Editing a minibinder against pyridoxamine 5'-phosphate oxidase

This site on pyridoxamine 5'-phosphate oxidase from Actinomycetes poses a mixed chemical problem. Positively charged side chains lie alongside exposed loop backbone and oily, often aromatic, residues, and an 80-residue helical binder has to meet them all with one surface.

Target sequence: MTTPSALPAEVTGVLDRYFTAELSTHARDHTPVTVPVAPLWLPERGQILVTTGIGVPHKAFRARRDPRVALLYSNPVASGLDDPPAVLVQGNASVSEIVTWDDELARQFHKVWTAQPKGVGADPITKRLFWWYYMRLEIHIRPVRIRWWPGRDMTAAPHEEVLL

Starting binder sequence: MSVEDINDEWLKKLVEKLAKETGASDEDAEEALEWLRKVRDVLLKEGNLTALNIAMIAYMRFHYESEGDDLDEVAKKVQQ

A model of the two together, with the target as the first chain:
């Protein structure tokens, strides 16, 4: 048990069911860089997994240099949630060595591929160039502070949970 | 080019060229070199180490205006 969590179901529902979130990291000059990612909620760890292929390691390098990161869960499309809150996670990242396939990576791919059926094509050159696709860096984000806005009404004060 | 020719000196020359082309700092170039040595070890273990493969990964590391990873793009398409 890594975190004794008091997170309400409406928050963990967002963490579990959203297909994208916006990840903010710090460049070397400490300016923010924000990019979309495919998050995976790991309730057994109380952490969020983000991965990136070895050909595009930039967000992992930024998170390794400065582990303070944020995730904004802003897009509820395809989540199946009814009027979910906006959720902001501030956390600390831990970046792995290169992994070539493990159970957590398989769970992330399964989530995305189940929702996006086969038949999504890539040209033959791209397929040959992406064999390293399964060679990835894992970014485990341990939440430190979570805020959420019911009904995505961000004009109101958010609810908040501070974690250890 | 054989696997044995993709040695530390070869990687250093590759990094120096790409760093000069992109104006990377010495610190960024050193980080990239250290990372490419790790990539070389994984590619060798997986039976995929060629000069083309590692040069392409190095090229992408230095020309990283694209943050896009294919998995992220597939996830975005779920929402379209």
């Amino acid at each position: 048990m890594t975190t004794p969590s008091a997170l309400p179901a409406e928050v963990t529902g967002v963490l579990d069911r959203y297909f994208t979130a916006e990840l903010s990291t710090h460049a070397r000059d400490h300016t923010p860089v924000t990019v979309p990612v495919a998050p995976l909620w790991l309730p057994e760890r109380g952490q969020i997994l983000v991965t990136t292929g070895i050909g595009v390691p930039h967000k992992a390098f930024r998170a390794r240099r400065d582990p303070r990161v944020a995730l904004l869960y802003s897009n509820p499309v395809a989540s199946g949630l009814d009027d979910p809150p906006a959720v902001l996670v501030q956390g600390n990242a831990s970046v792995s060595e290169i992994v070539t396939w493990d159970d957590e990576l398989a769970r992330q791919f399964h989530k995305v591929w189940t929702a996006q059926p086969k038949g999504v094509g890539a040209d033959p050159i791209t397929k040959r160039l992406f064999w390293w696709y399964y060679m990835r860096l894992e970014i485990h984000i341990r939440p430190v502070r979570i805020r959420w806005w019911p009904g995505r009404d961000m004009t109101a004060a958010p609810h908040e949970e501070v974690l250890l | 080019m054989s696997v044995e020719d993709i040695n530390d000196e070869w990687l250093k020359k590759l990094v120096e060229k790409l760093a000069k082309e992109t104006g990377a700092s010495d610190e960024d170039a050193e980080e990239a070199l250290e990372w490419l040595r790790k990539v070389r070890d994984v590619l060798l273990k997986e039976g995929n180490l060629t000069a083309l493969n590692i040069a392409m990964i190095a090229y992408m590391r230095f020309h990283y205006e694209s943050e896009g990873d294919d998995l992220d793009e597939v996830a975005k398409k779920v929402q379209q």

All structures and outcomes here are computed, not measured, and each effect reflects a model's assessment of the interface. Each design is made from and compared with the baseline, the best binder so far.

What does R61V do in helix 3? The binder's R61 rests against target F61 and makes a backbone hydrogen bond to H58, with its positive charge near target R28. The edit is predicted to be helpful, and this design becomes the baseline. Valine keeps the hydrogen bond and fits against target G55 and P57, while binder W35 gains a hydrogen bond to the backbone of target I54. Relief of charge repulsion is a likely reason.

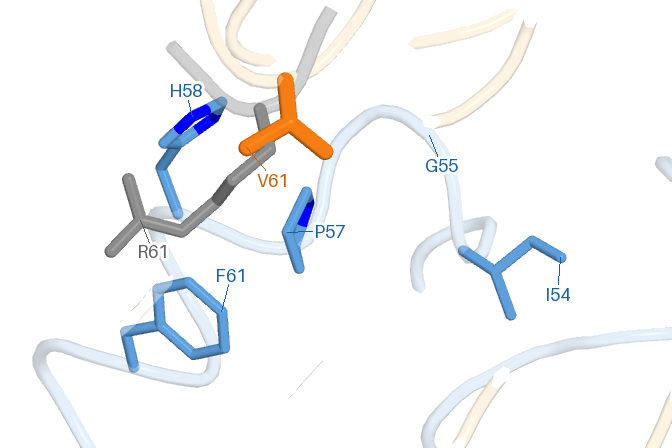
R61V near target I54, G55, P57, H58 and F61, with the old side chain gray, the new one orange and target residues blue. Dashes in these pictures mark polar contacts in a single prediction; a bond that most other predictions lack is treated as absent in the text.

How does N53Y fare, where the binder's asparagine in helix 3 lies against target W131? It is predicted to be tolerated, and the baseline stays. Tyrosine meets the same tryptophan, but binder M56 and I57 lose contact with it, so the ring may simply trade one kind of packing for another.

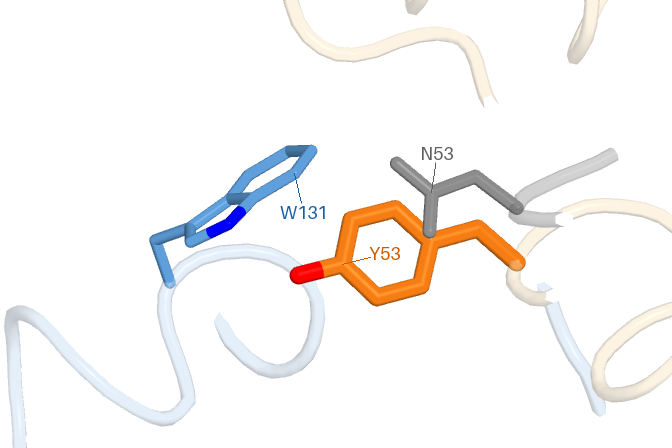
N53Y beside target W131.

What follows from E27M, which replaces a helix 2 glutamate salt-bridged to target R28? The edit is predicted to be harmless and is not kept. Methionine lies against target F61 instead, and this nonpolar contact may offset the lost charge pair.

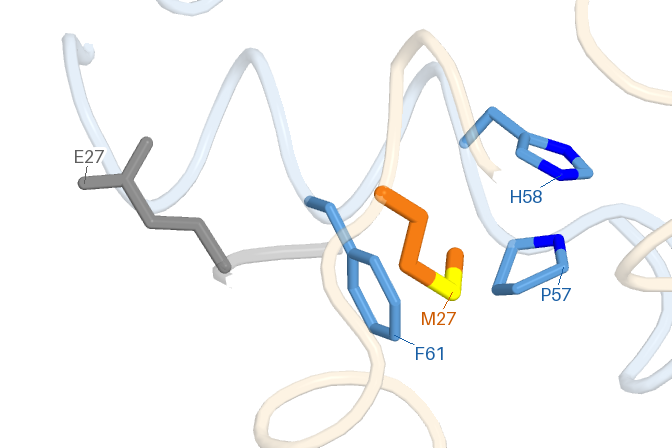
E27M with target P57, H58 and F61, the old binder laid onto the new pose.

Does V39L matter, given that this helix 2 valine only grazes target I54 and I98? Predicted binding is about the same, so the baseline stands. Leucine reaches both isoleucines more fully, but the closer packing apparently adds little.

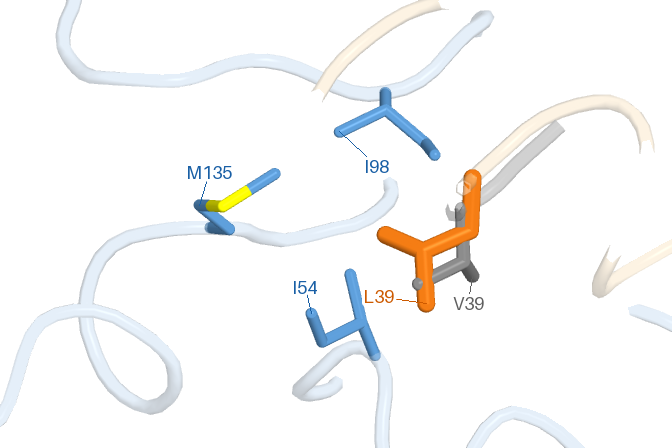
V39L among target I54, I98 and M135.

What happens with D72F in helix 4? In the baseline, the aspartate makes only glancing contact with target P36, V37, A38 and K59. This design is expected to be a stronger binder and becomes the baseline. The binder shifts on the target, and phenylalanine settles against target I125, L129 and F130. Helix 3 gives up contacts with target W131, as binder N53 hydrogen-bonds to target W132 and binder M56 meets target F130. Covering an oily patch that would suit a carboxylate poorly probably helps, though the wider rearrangement may contribute.

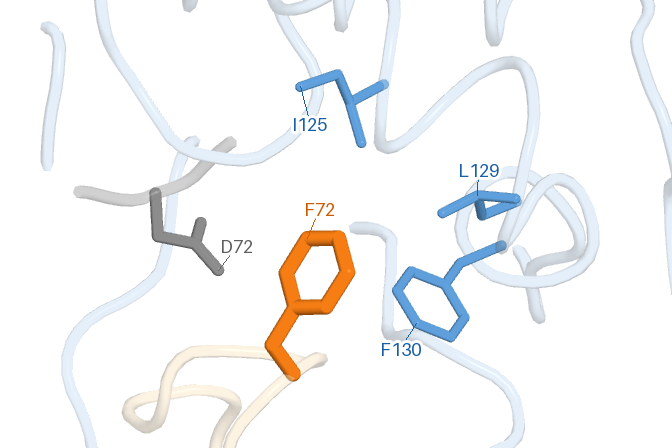
D72F with target I125, L129 and F130, the old binder superimposed on the new pose.

What does N48Q change in a binder loop, where asparagine touches and hydrogen-bonds to target W131? The edit is predicted to be tolerated and is left behind. Glutamine loses the hydrogen bond but contacts both W131 and M135 of the target, seemingly an even exchange.

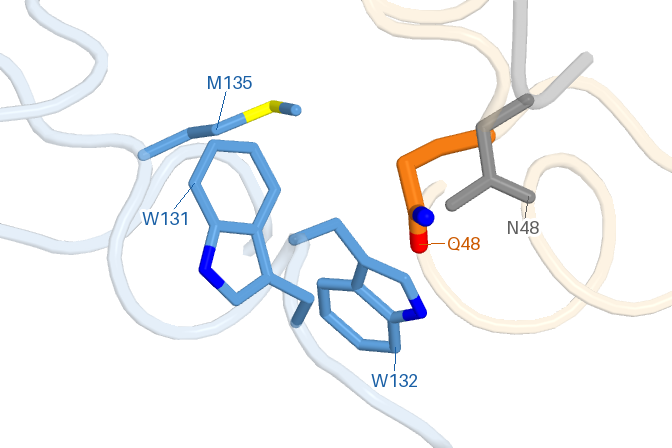
N48Q near target W131, W132 and M135.

How do V61D and E67H act together? Binder V61 sits against target G55 and P57, and binder E67 touches target V56 and forms a salt bridge with R136. The pair is predicted to be harmless, leaving the baseline in place. Aspartate retains the backbone hydrogen bonds to target G55 and H58 and adds another bond to H58, while histidine meets target P36. The two effects cannot be separated, but the result suggests that losing arginine at position 61 matters more than having valine there.

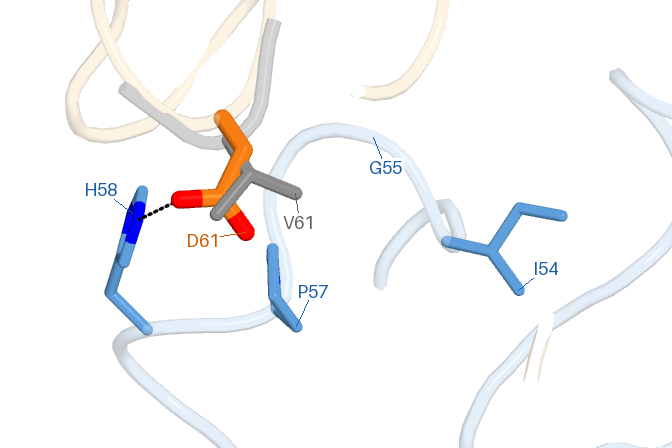
V61D with target I54, G55, P57 and H58.

What comes of S66G, at a loop serine that brushes target V35, V56 and K59? Binding is expected to be essentially unchanged, and the baseline keeps serine. Glycine just skims target V56, so the side chain appears to contribute little.

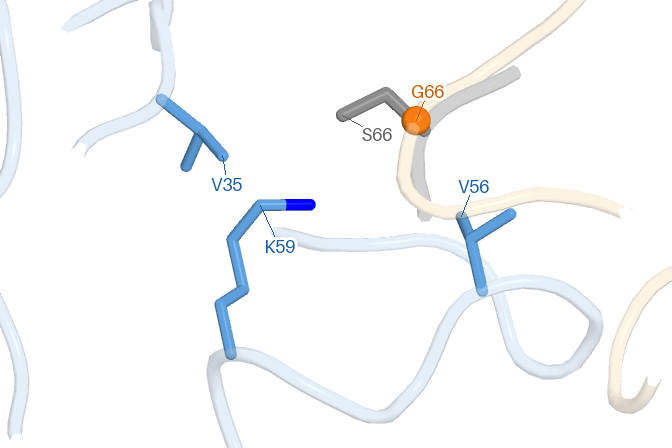
S66G near target V35, V56 and K59.

Does R37K have an effect in helix 2, where the arginine has no consistent target contact? It is predicted to be harmless and is not adopted. Lysine keeps the charge and likewise finds no lasting partner, which probably explains the result.

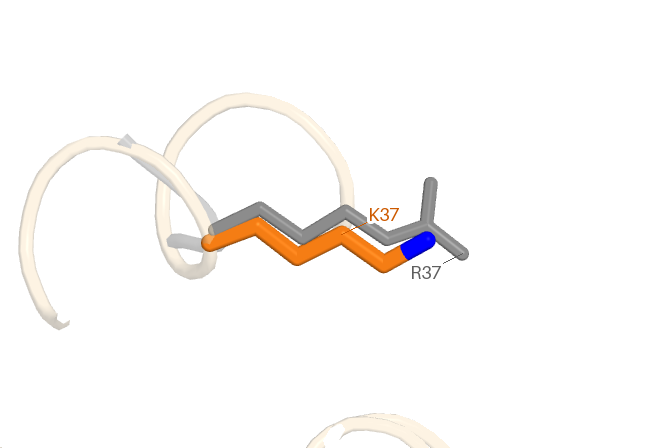
R37K, with no target residue close enough to draw.

What about E46A, which trims a helix 2 glutamate lying against target W131? The edit is predicted to be tolerated, and the baseline holds. Alanine hardly reaches target M135, which suggests that the glutamate's packing is dispensable.

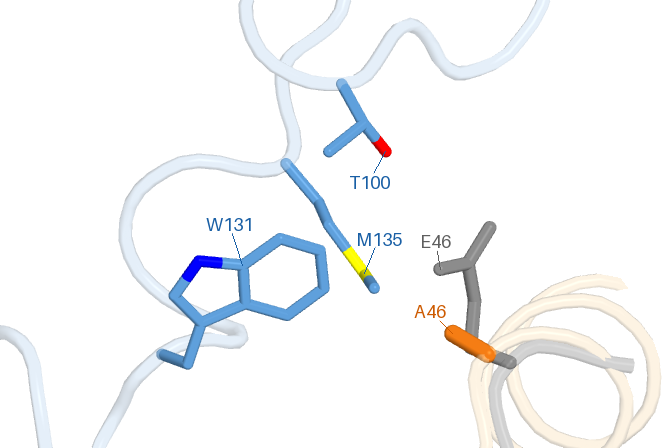
E46A with target T100, W131 and M135.

How does F72L compare, when the binder's ring covers target I125, L129 and F130? The design is expected to bind about as well, and phenylalanine stays. Leucine contacts only F130 of that group. The advantage over aspartate therefore seems to come from nonpolar character, with no need for an aromatic ring.

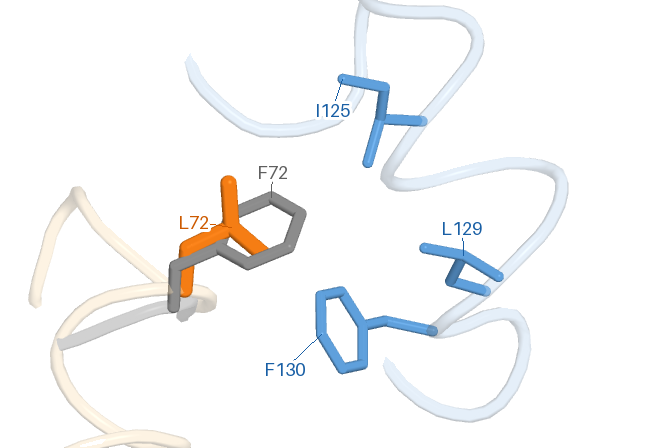
F72L beside target I125, L129 and F130.

What do the loop edits S66G and D69V do together? Binder S66 lightly touches target V35, V56 and K59, and binder D69 has no stable target partner. The pair is predicted to be advantageous, and both edits enter the baseline. Glycine grazes target V56 and valine grazes target V120, while binder L71 gains packing against V120. Since S66G alone makes no difference, D69V is the likelier cause, possibly in concert with glycine. Removing a charge near a nonpolar surface may help, though valine's own slight contact explains little.

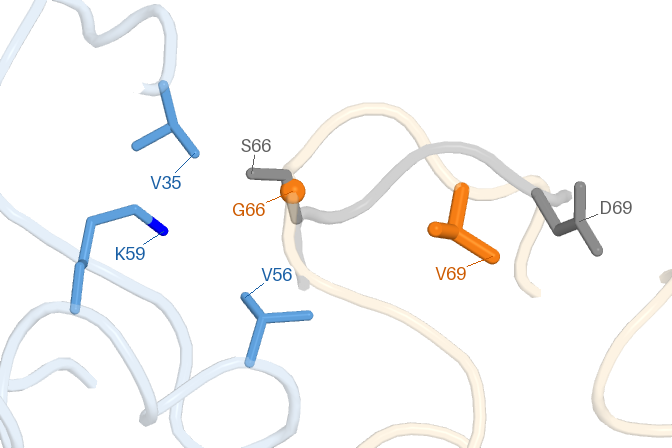
S66G and D69V, with target V35, V56 and K59.

What results from combining M60K and E65V? Binder M60 in helix 3 lies against target G55 and W132. Binder E65, in the loop, touches target V35, makes a backbone hydrogen bond to K59 and forms a salt bridge with R62. The pair is predicted to be damaging, so the baseline is retained. Lysine still meets target G55 and W132, but valine only brushes G55 and V56, and the pose shifts so that helix 3 returns toward target W131. A charge placed against an aromatic surface or the lost salt bridge could be responsible, and neither edit is tested alone.

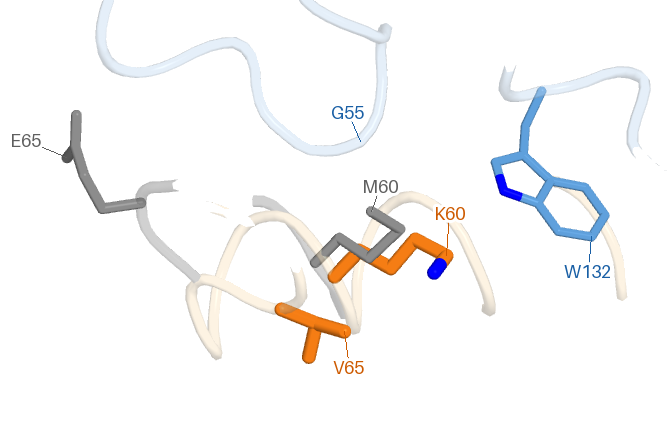
M60K and E65V with target G55 and W132, the old binder overlaid on the new pose.

How does N48L fare, now that this loop asparagine scarcely reaches target W131? It is predicted to be harmless and is not carried forward. Leucine does rest on the tryptophan, yet with glutamine also making no difference, this position seems to bear little load.

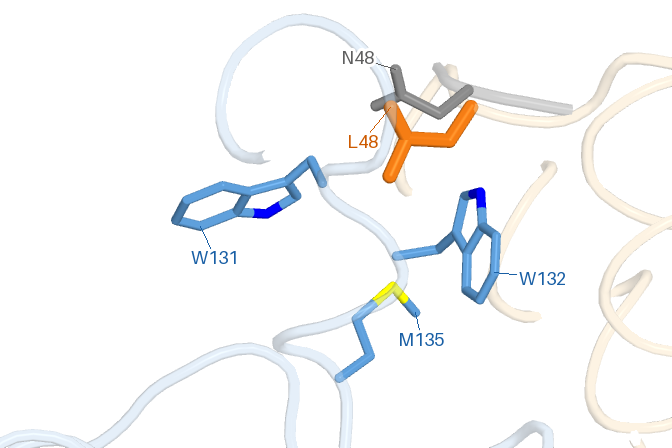
N48L near target W131, W132 and M135.

What does L43Q do to a helix 2 contact between leucine and target M135? The edit is predicted to be tolerated, with no change of baseline. Glutamine preserves the contact, perhaps through the nonpolar stem of its side chain.

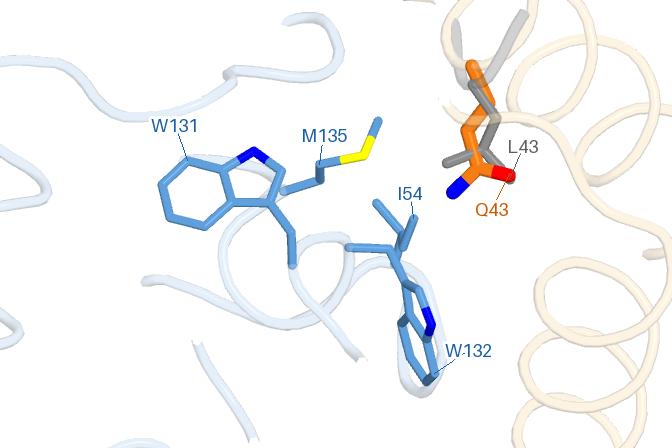
L43Q with target I54, W131, W132 and M135.

Does G68D matter, at a loop glycine in faint contact with target V120? Predicted binding is similar, and glycine stays. Aspartate touches V120 just as lightly. Binder E67 gains a hydrogen bond to target T52 and contact with V56, while binder L71 leaves target V120, changes that may cancel.

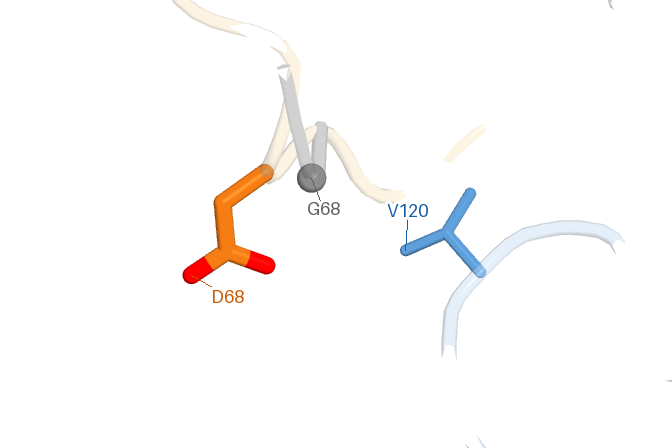
G68D beside target V120.

The best design overall carries R61V, S66G, D69V and D72F. It is expected to be a far stronger binder than the start, and its interface is modelled with confidence.

Its sequence is: MSVEDINDEWLKKLVEKLAKETGASDEDAEEALEWLRKVRDVLLKEGNLTALNIAMIAYMVFHYEGEGVDLFEVAKKVQQ

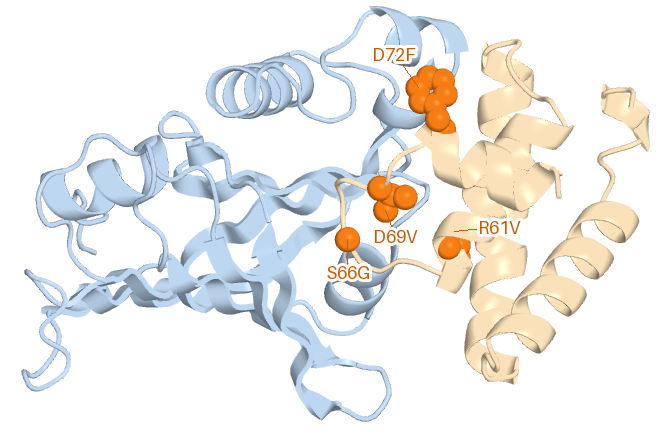
The final complex, with the target pale blue, the binder pale orange and side chains that differ from the start as orange spheres.

The predictions favor a nonpolar center flanked by acidic residues. In helix 2, binder W35 lies among target I54, P57, F61, I98 and L137 and hydrogen-bonds to the I54 backbone, with binder V39 and V42 extending the packing. In helix 3, binder N53, M56, I57 and M60 gather around target W132. Binder E27, D28 and E31 pair with target R28, binder E65 with target R62, and binder E67 with target R136. Several of these positions, W35 included, are never edited, so their roles rest on modelled contacts alone, and the salt bridges of E27 and E67 appear replaceable.

The clearest preferences are a compact side chain without positive charge at binder position 61, a hydrophobic one such as phenylalanine or leucine at 72, and valine at 69 alongside glycine at 66. Binder positions 37, 39, 43, 46, 48 and 53 accept the substitutions tried. The predictions argue against arginine at 61, aspartate at 72 and probably at 69, and the combination of lysine at 60 with valine at 65.